# Tuning a minibinder against a bacterial dioxygenase

Our target is a bacterial protein containing an Fe2OG dioxygenase domain. The site is a largely hydrophobic patch of strands, bordered by loops and helical turns.

Here is the target: MPRQRKNFIHCPESVDHYTCLINRYQTGAGMGLHQDKDEQDLGAPIVSVTLGAPITFLFGGVLRTDKPSRWLLEHGDVVVWGGVSRLYFHGVAPLGKRASHAATGAVRYNLTFRRVVG

And here is our starting 70-residue minibinder: MSYPFEILKPEDYGPFNLSAEEAKTEEDLEEYIVRFAARLGQEARRLEESEDAPERFEEFLARVERLLRR

The predicted pose of the binder on its target:
């Protein structure tokens, strides 16, 4: 299980704002296919930043059983999904045994931004 | 920026300033967040070339957390 921390981004021009969830993955940690259905604004995209060790991102569809596509995310990569795909199932494969990065060692961080209605 | 699905690689963009630009509309706010995230990725990528990468990355994360609490 990744360790989580929740932070806020406030935009002074709007009553809405974004939250940033920070997850830390160690070797062998992953996240099974799931949807982001926290009843926040589903019209806004999910924006995710990968930092540190590379990980395989799994991007499926409307059904948990849809076969996901696999995408390598490396240090600094950003994933954005929304619109018709906002509720698609997604996850990350377990962090590989040899996955590492000079800045973080055998650790990946993920920063996920989601819009919150005020 | 386009979705329903896109991966943004740090090397595909010019440098961004980490300081925020004002967001005037809901659409502007969405664009702002994507640019902010892309900027974070670029800054993090740039720091990997340092001999002190672990220390620089910890400083980077601390700075990001301070920005996120505003």
């Amino acid at each position: 299980m990744p360790r989580q921390r929740k932070n806020f981004i406030h935009c002074p021009e709007s009553v809405d704002h974004y939250t940033c969830l920070i997850n830390r993955y160690q070797t062998g940690a992953g996240m099974g296919l799931h949807q982001d259905k926290d009843e926040q604004d589903l019209g806004a995209p999910i924006v995710s930043v990968t930092l540190g060790a590379p990980i395989t991102f799994l991007f499926g569809g409307v059904l948990r059983t849809d076969k996901p596509s696999r995408w390598l995310l490396e240090h600094g990569d950003v994933v954005v999904w929304g619109g018709v795909s906002r509720l698609y199932f997604h996850g990350v494969a377990p962090l590989g045994k040899r996955a590492s990065h000079a800045a973080t060692g055998a650790v990946r961080y993920n920063l996920t931004f989601r819009r919150v209605v005020g | 920026m386009s979705y329903p699905f896109e991966i943004l690689k740090p090397e595909d963009y010019g440098p961004f300033n980490l300081s925020a630009e004002e967001a005037k509309t809901e659409e502007d706010l969405e664009e702002y967040i994507v640019r902010f995230a892309a900027r974070l990725g670029q800054e993090a990528r740039r720091l990997e070339e340092s001999e002190d990468a672990p220390e620089r990355f910890e400083e980077f994360l601390a700075r990001v957390e301070r920005l996120l609490r505003r």

Every structure you meet, and every rise, fall or tie in binding, is a computational estimate rather than a measurement. Mutations are always in the binder, and we compare each mutant with the template, the best design so far.

## 1. Leucine 8 to histidine, leucine 61 to glutamine

Leu8, in the binder's strand, rests against the target's Val78 and pairs with its backbone. Leu61, in the second helix, meets the target's Tyr109.

Here is the call: predicted binding is far down. No reliable bound arrangement emerges. Both mutations put polar groups at hydrophobic contacts, so either could be responsible.

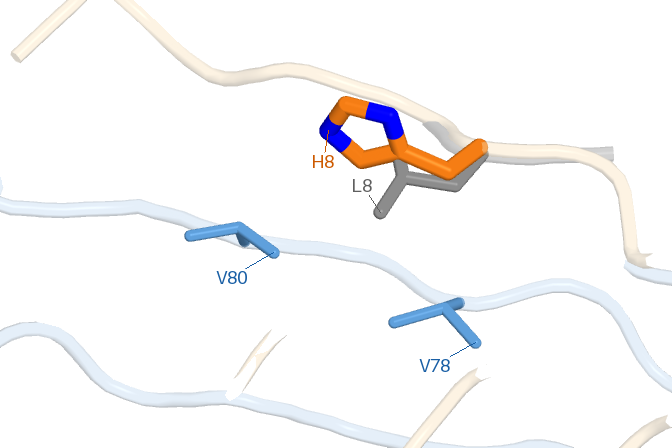
Leucine 8 to histidine near the target's Val78 and Val80, with the old side chain gray, the new orange and target residues blue. Throughout, dashed lines are the polar contacts of just the one model drawn; the description keeps to bonds found in a majority of the models.

## 2. Phenylalanine 5 to leucine, glutamate 65 to phenylalanine

Phe5, in a loop, nestles among the target's Phe57, Phe59, Trp71 and Val79. Glu65, in the second helix, touches the target's Ile22.

All told, this mutant is predicted to bind much more weakly. Leu5 keeps those partners and adds Trp81, but Phe65 finds no lasting contact. The binder shifts, and its Pro4 loses a backbone hydrogen bond to the target's Gly82. Perhaps the aromatic cluster prefers a ring, though the mutations are confounded.

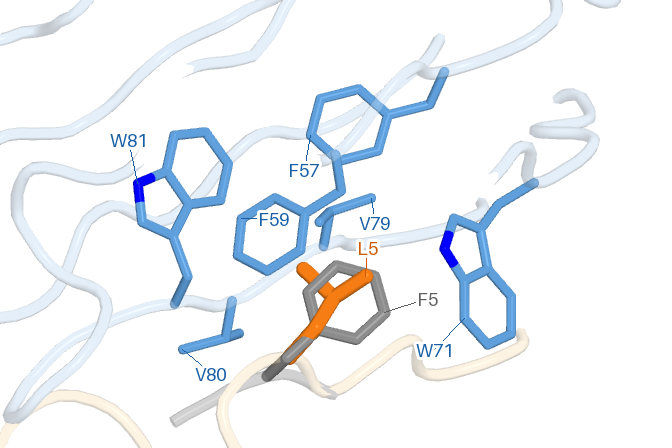
Phenylalanine 5 to leucine among the target's Phe57, Phe59, Trp71 and Trp81.

## 3. Glutamate 26 to glutamine, alanine 37 to proline

Both sit in the first helix. Glu26 forms a salt bridge with the target's Arg115 but lies near its like-charged Asp41. Ala37 contacts the target's Val78 and Phe113.

Introduce these and you get essentially no shift in predicted binding. Gln26 only grazes Arg115, while Pro37 trades Val78 for Val47. Losing an attraction and a repulsion together may even out.

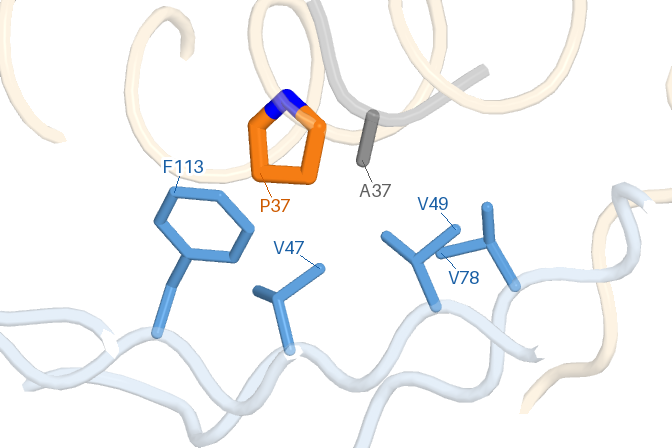
Alanine 37 to proline near the target's Val47, Val78 and Phe113.

## 4. Tyrosine 3 to phenylalanine, glutamate 6 to proline

Tyr3, in the opening loop, touches the target's Pro45, Val80, Trp81 and Gly82. In the strand, Glu6 makes a backbone hydrogen bond with that same Val80.

The call here: predicted binding is down. Phe3 keeps only Pro45 and Val80, and the hydrogen bonds at binder positions 4 and 6 disappear. Proline lacks an amide hydrogen, so it plausibly disrupts strand pairing.

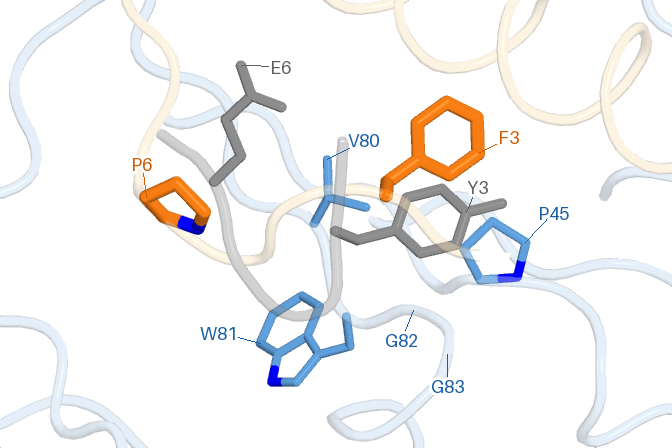
Tyrosine 3 to phenylalanine and glutamate 6 to proline near the target's Pro45, Val80 and Gly82.

## 5. Arginine 45 to glutamate

Arg45, in the first helix, forms a salt bridge with the target's Asp77 and a hydrogen bond to its His75 backbone.

All told, the mutant is expected to bind far more weakly, and it cannot be placed dependably. Glutamate likely repels Asp77, and it cannot donate that hydrogen bond.

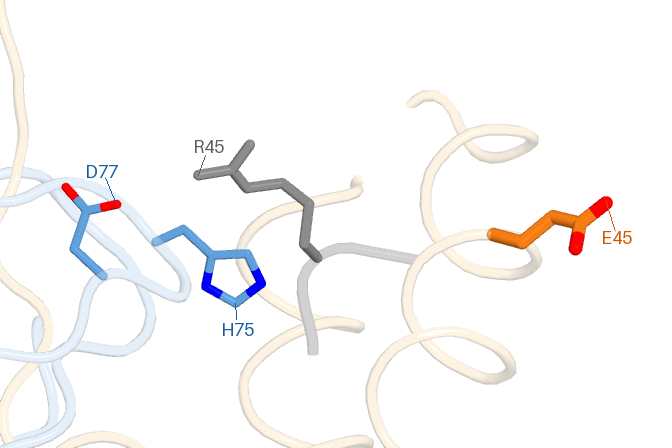
Arginine 45 to glutamate, overlaid on the template's pose, near the target's His75 and Asp77.

## 6. Phenylalanine 5 to tyrosine

We return to the ring lodged among the target's Phe57, Phe59, Trp71 and Val79.

Add a hydroxyl and you get a decline in predicted binding. Tyr5 hydrogen-bonds to Trp71 and reaches Trp81, but loses Phe57 and Val79, while the binder's neighboring loop residues shed contacts. The new bond apparently does not repay the disturbed packing.

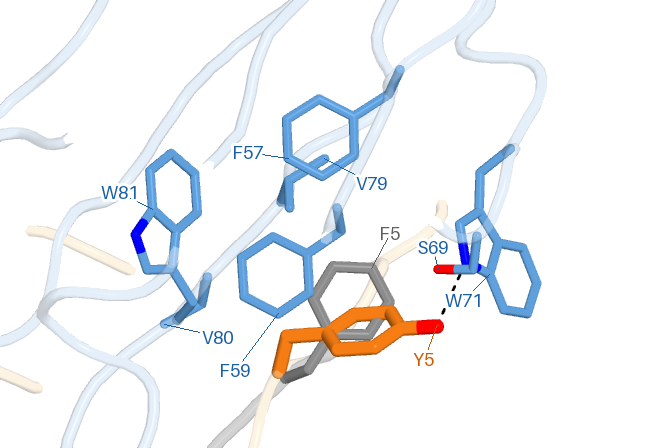
Phenylalanine 5 to tyrosine among the target's Phe57, Phe59, Trp71 and Val79.

## 7. Arginine 63 to glutamate

Arg63, in the second helix, has no persistent target partner.

Here is the call: predicted binding is up, and this becomes our template. Glu63 has no partner either. The binder's Ala20 gains the target's Pro12, while its Tyr3 and Pro4 lose contacts. None of that clearly explains the gain.

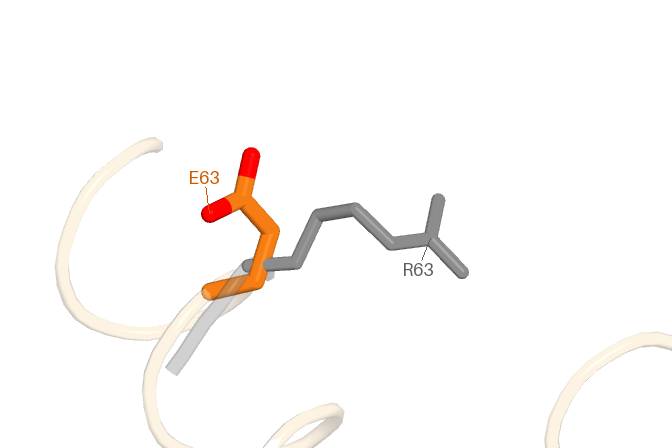
Arginine 63 to glutamate, with no target residue close enough to draw.

## 8. Leucine 8 to glutamine, phenylalanine 36 to tyrosine

Leu8 lies against the target's Val78, and Phe36, in the first helix, against the target's Ile9 and Phe113.

All told, this mutant is predicted to bind more weakly. Tyr36 keeps both partners and adds a hydrogen bond to Ile9's backbone. Gln8 preserves strand pairing but loses its packing with Val78. That seems the likelier cost, although neither mutation is tested alone.

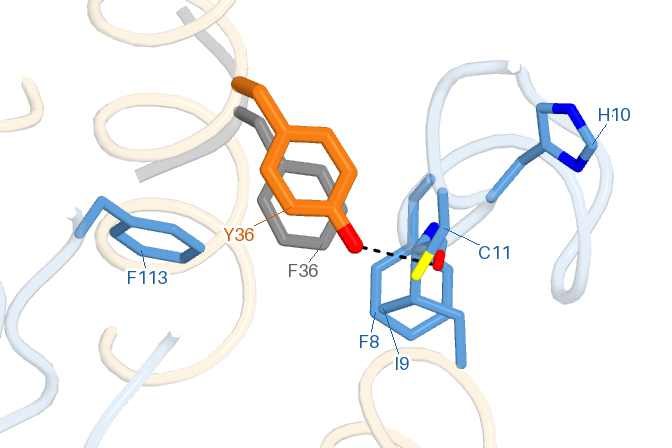
Phenylalanine 36 to tyrosine near the target's Ile9 and Phe113.

## 9. Proline 4 to aspartate

Pro4, in the opening loop, hydrogen-bonds through its backbone to the target's Ser85.

Introduce aspartate and predicted binding hardly shifts, so the template stays. Asp4 keeps that bond, touches the target's Val84 and restores the Gly82 backbone bond. The side chain may matter little where backbone does the bonding.

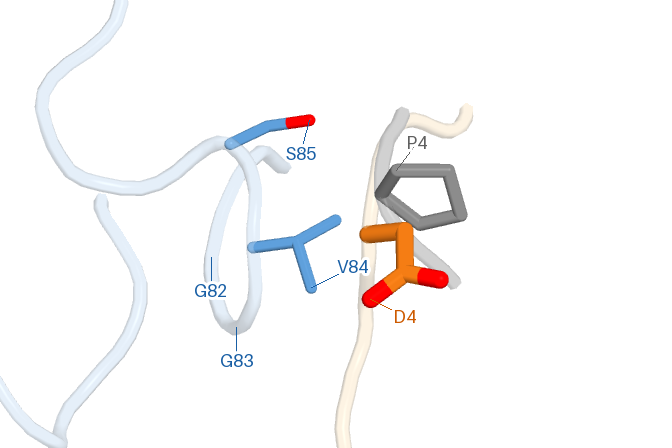
Proline 4 to aspartate beside the target's Gly82, Val84 and Ser85.

## 10. Arginine 69 to glycine

Arg69, in the binder's tail, just brushes the target's Phe8.

The call for glycine: predicted binding is down. Gly69 makes no stable contact. So little is lost that added flexibility at the helix end may be the explanation.

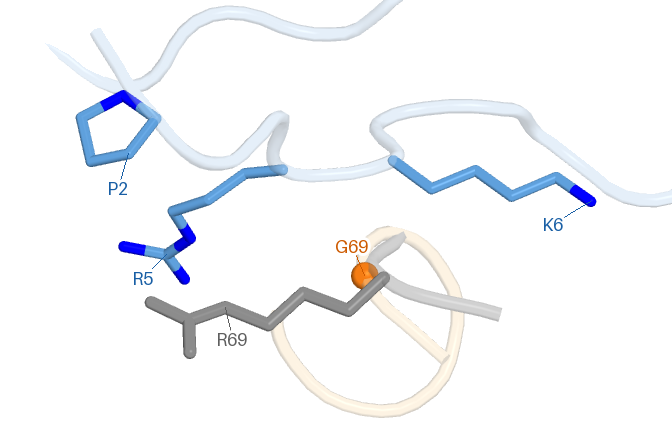
Arginine 69 to glycine near the target's Pro2, Arg5 and Lys6.

## 11. Valine 34 to isoleucine

Val34, in the first helix, leans on the target's Val80.

All told, this mutant is expected to bind about as before, and we leave it behind. Ile34 keeps the same partner, suggesting the extra carbon fits but adds little.

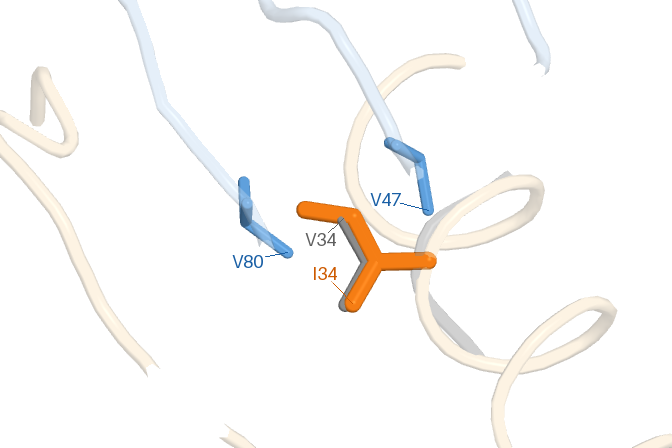
Valine 34 to isoleucine near the target's Val47 and Val80.

## 12. Alanine 20 to leucine, arginine 70 to asparagine

Ala20, in a loop, touches the target's Pro12. The binder's terminal Arg70 touches the target's His10.

Make both mutations and you get a decline in predicted binding. Leu20 exchanges Pro12 for the target's Ile9, His10 and Cys11, while Asn70 loses its hold. Either the added bulk or the shorter terminal side chain could be the cost.

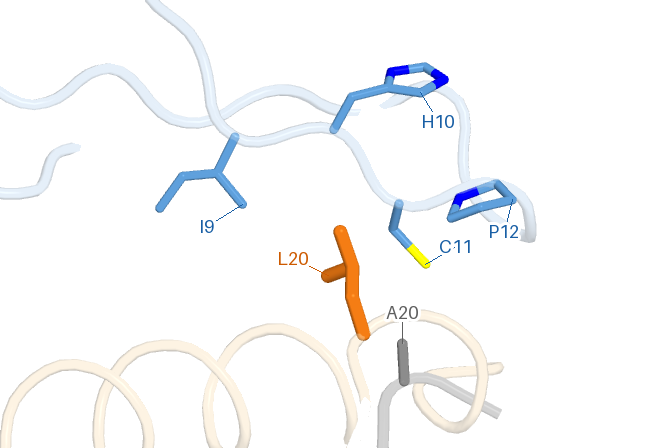
Alanine 20 to leucine beside the target's Ile9, His10, Cys11 and Pro12.

## 13. Proline 54 to asparagine, glutamate 65 to glycine

In the second helix, Pro54 skims the target's Ala102 and Ala103, and Glu65 meets its Ile22.

Here is the call: predicted binding is sharply down, with no trustworthy complex. Glycine may loosen the helix. Both mutants at position 65 fare badly, but each carries another mutation.

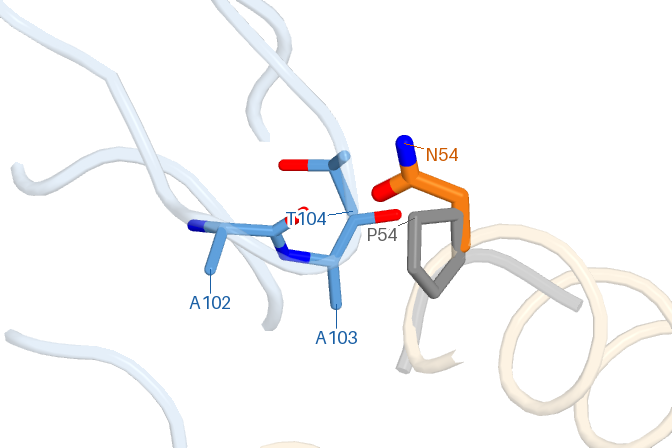
Proline 54 to asparagine near the target's Ala102, Ala103 and Thr104.

## 14. Alanine 23 to valine, glutamate 30 to alanine

Ala23, in a loop, lightly touches the target's Ser14 and Val15. Glu30, in the first helix, rests on the target's Pro45.

All told, this mutant is predicted to bind more strongly, and both mutations join the template. Val23 has no regular partner, Ala30 keeps Pro45, and the binder's Leu29 gains the target's His17. A small, uncharged neighbor may suit Pro45, but we cannot divide the credit.

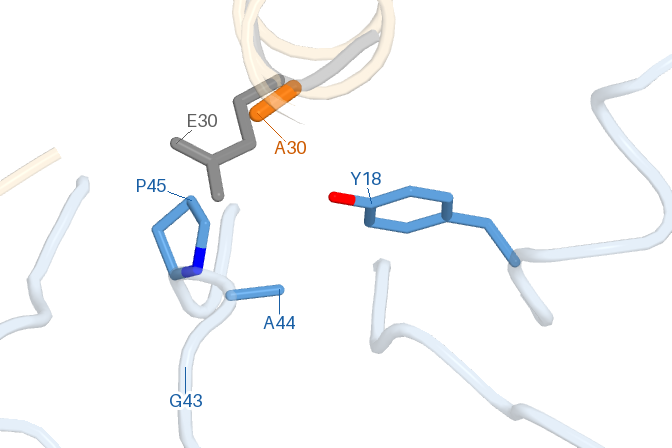
Glutamate 30 to alanine near the target's Tyr18 and Pro45.

## 15. Isoleucine 7 to methionine, alanine 37 to aspartate

Ile7, in the strand, contacts the target's Trp71 and Leu73. Ala37 faces the target's Val78 and Phe113.

Introduce this pair and you get a steep decline in predicted binding, with no convincing placement. Burying a charge at position 37, where nonpolar proline was tolerated, is the likelier problem, though methionine may contribute.

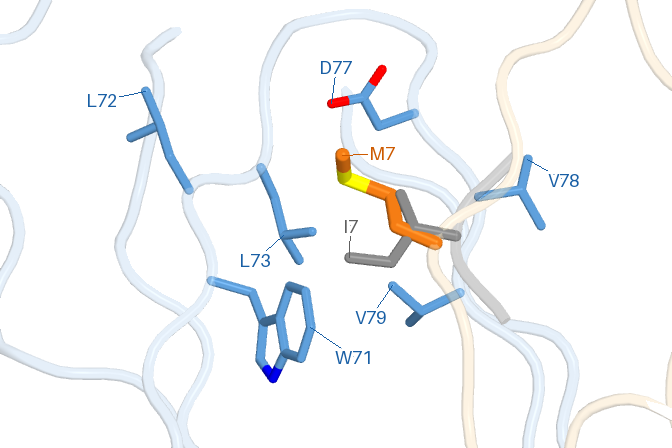
Isoleucine 7 to methionine near the target's Trp71 and Leu73.

## 16. Alanine 20 to proline, alanine 38 to isoleucine

Ala20 sits against the target's Pro12, and Ala38, in the first helix, only grazes the target's Val78.

The call for this pair: predicted binding is up, and we keep both. Their contacts are unchanged, while the binder's Ala44 packs against the target's His75 and its Ala37 loses Phe113. Proline might stiffen the loop, but the contacts leave the cause open.

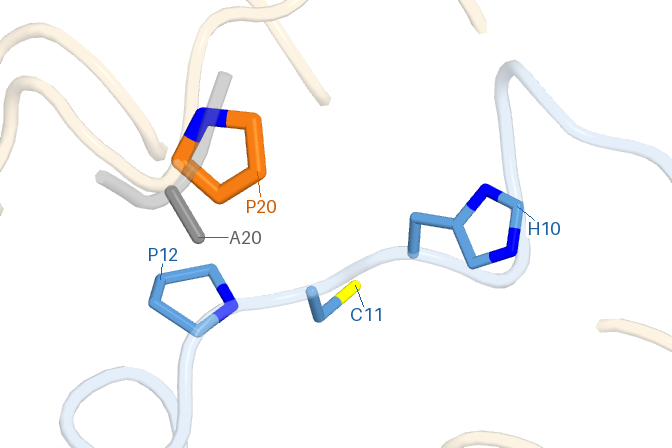
Alanine 20 to proline beside the target's His10, Cys11 and Pro12.

## What the target wants

Our best design is that last mutant, predicted to bind far better than the start. It carries Pro20, Val23, Ala30, Ile38 and Glu63.

Its sequence is: MSYPFEILKPEDYGPFNLSPEEVKTEEDLAEYIVRFAIRLGQEARRLEESEDAPERFEEFLAEVERLLRR

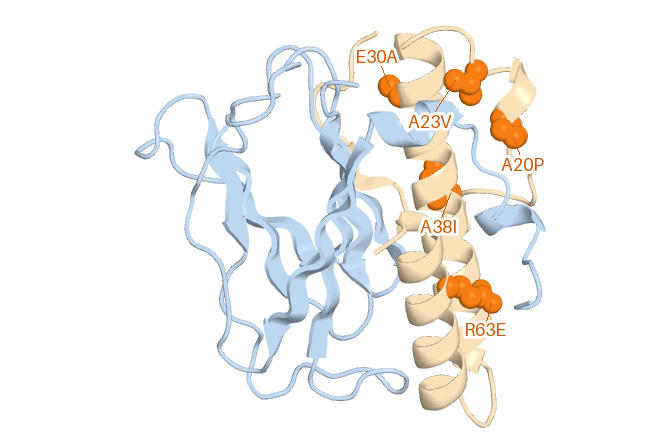
The final complex, with the target pale blue, the binder pale orange and side chains that differ from the start as orange spheres.

The predictions favor preserving the binder's strand, with positions 6 and 8 paired to the target's Val80 and Val78. They favor phenylalanine at binder position 5 in the aromatic cluster, and hydrophobic side chains at 7 and 8. They also favor arginine at 45, facing the target's Asp77.

The binder's helices supply broad nonpolar cover: Ile33, Phe36 and Leu40 over the target's Phe113, and Phe57 and Leu61 over its Tyr109. Most of these are never varied, so their importance is inferred from contacts. The predicted gains come from mutations at the margins or away from the interface.

Avoid, on these predictions, an acid at binder position 45, a hydroxyl on the ring at 5, and glycine at 69. More tentatively, since they appear only in pairs, avoid proline at 6, polar side chains at 8, 37 or 61, and replacing Glu65.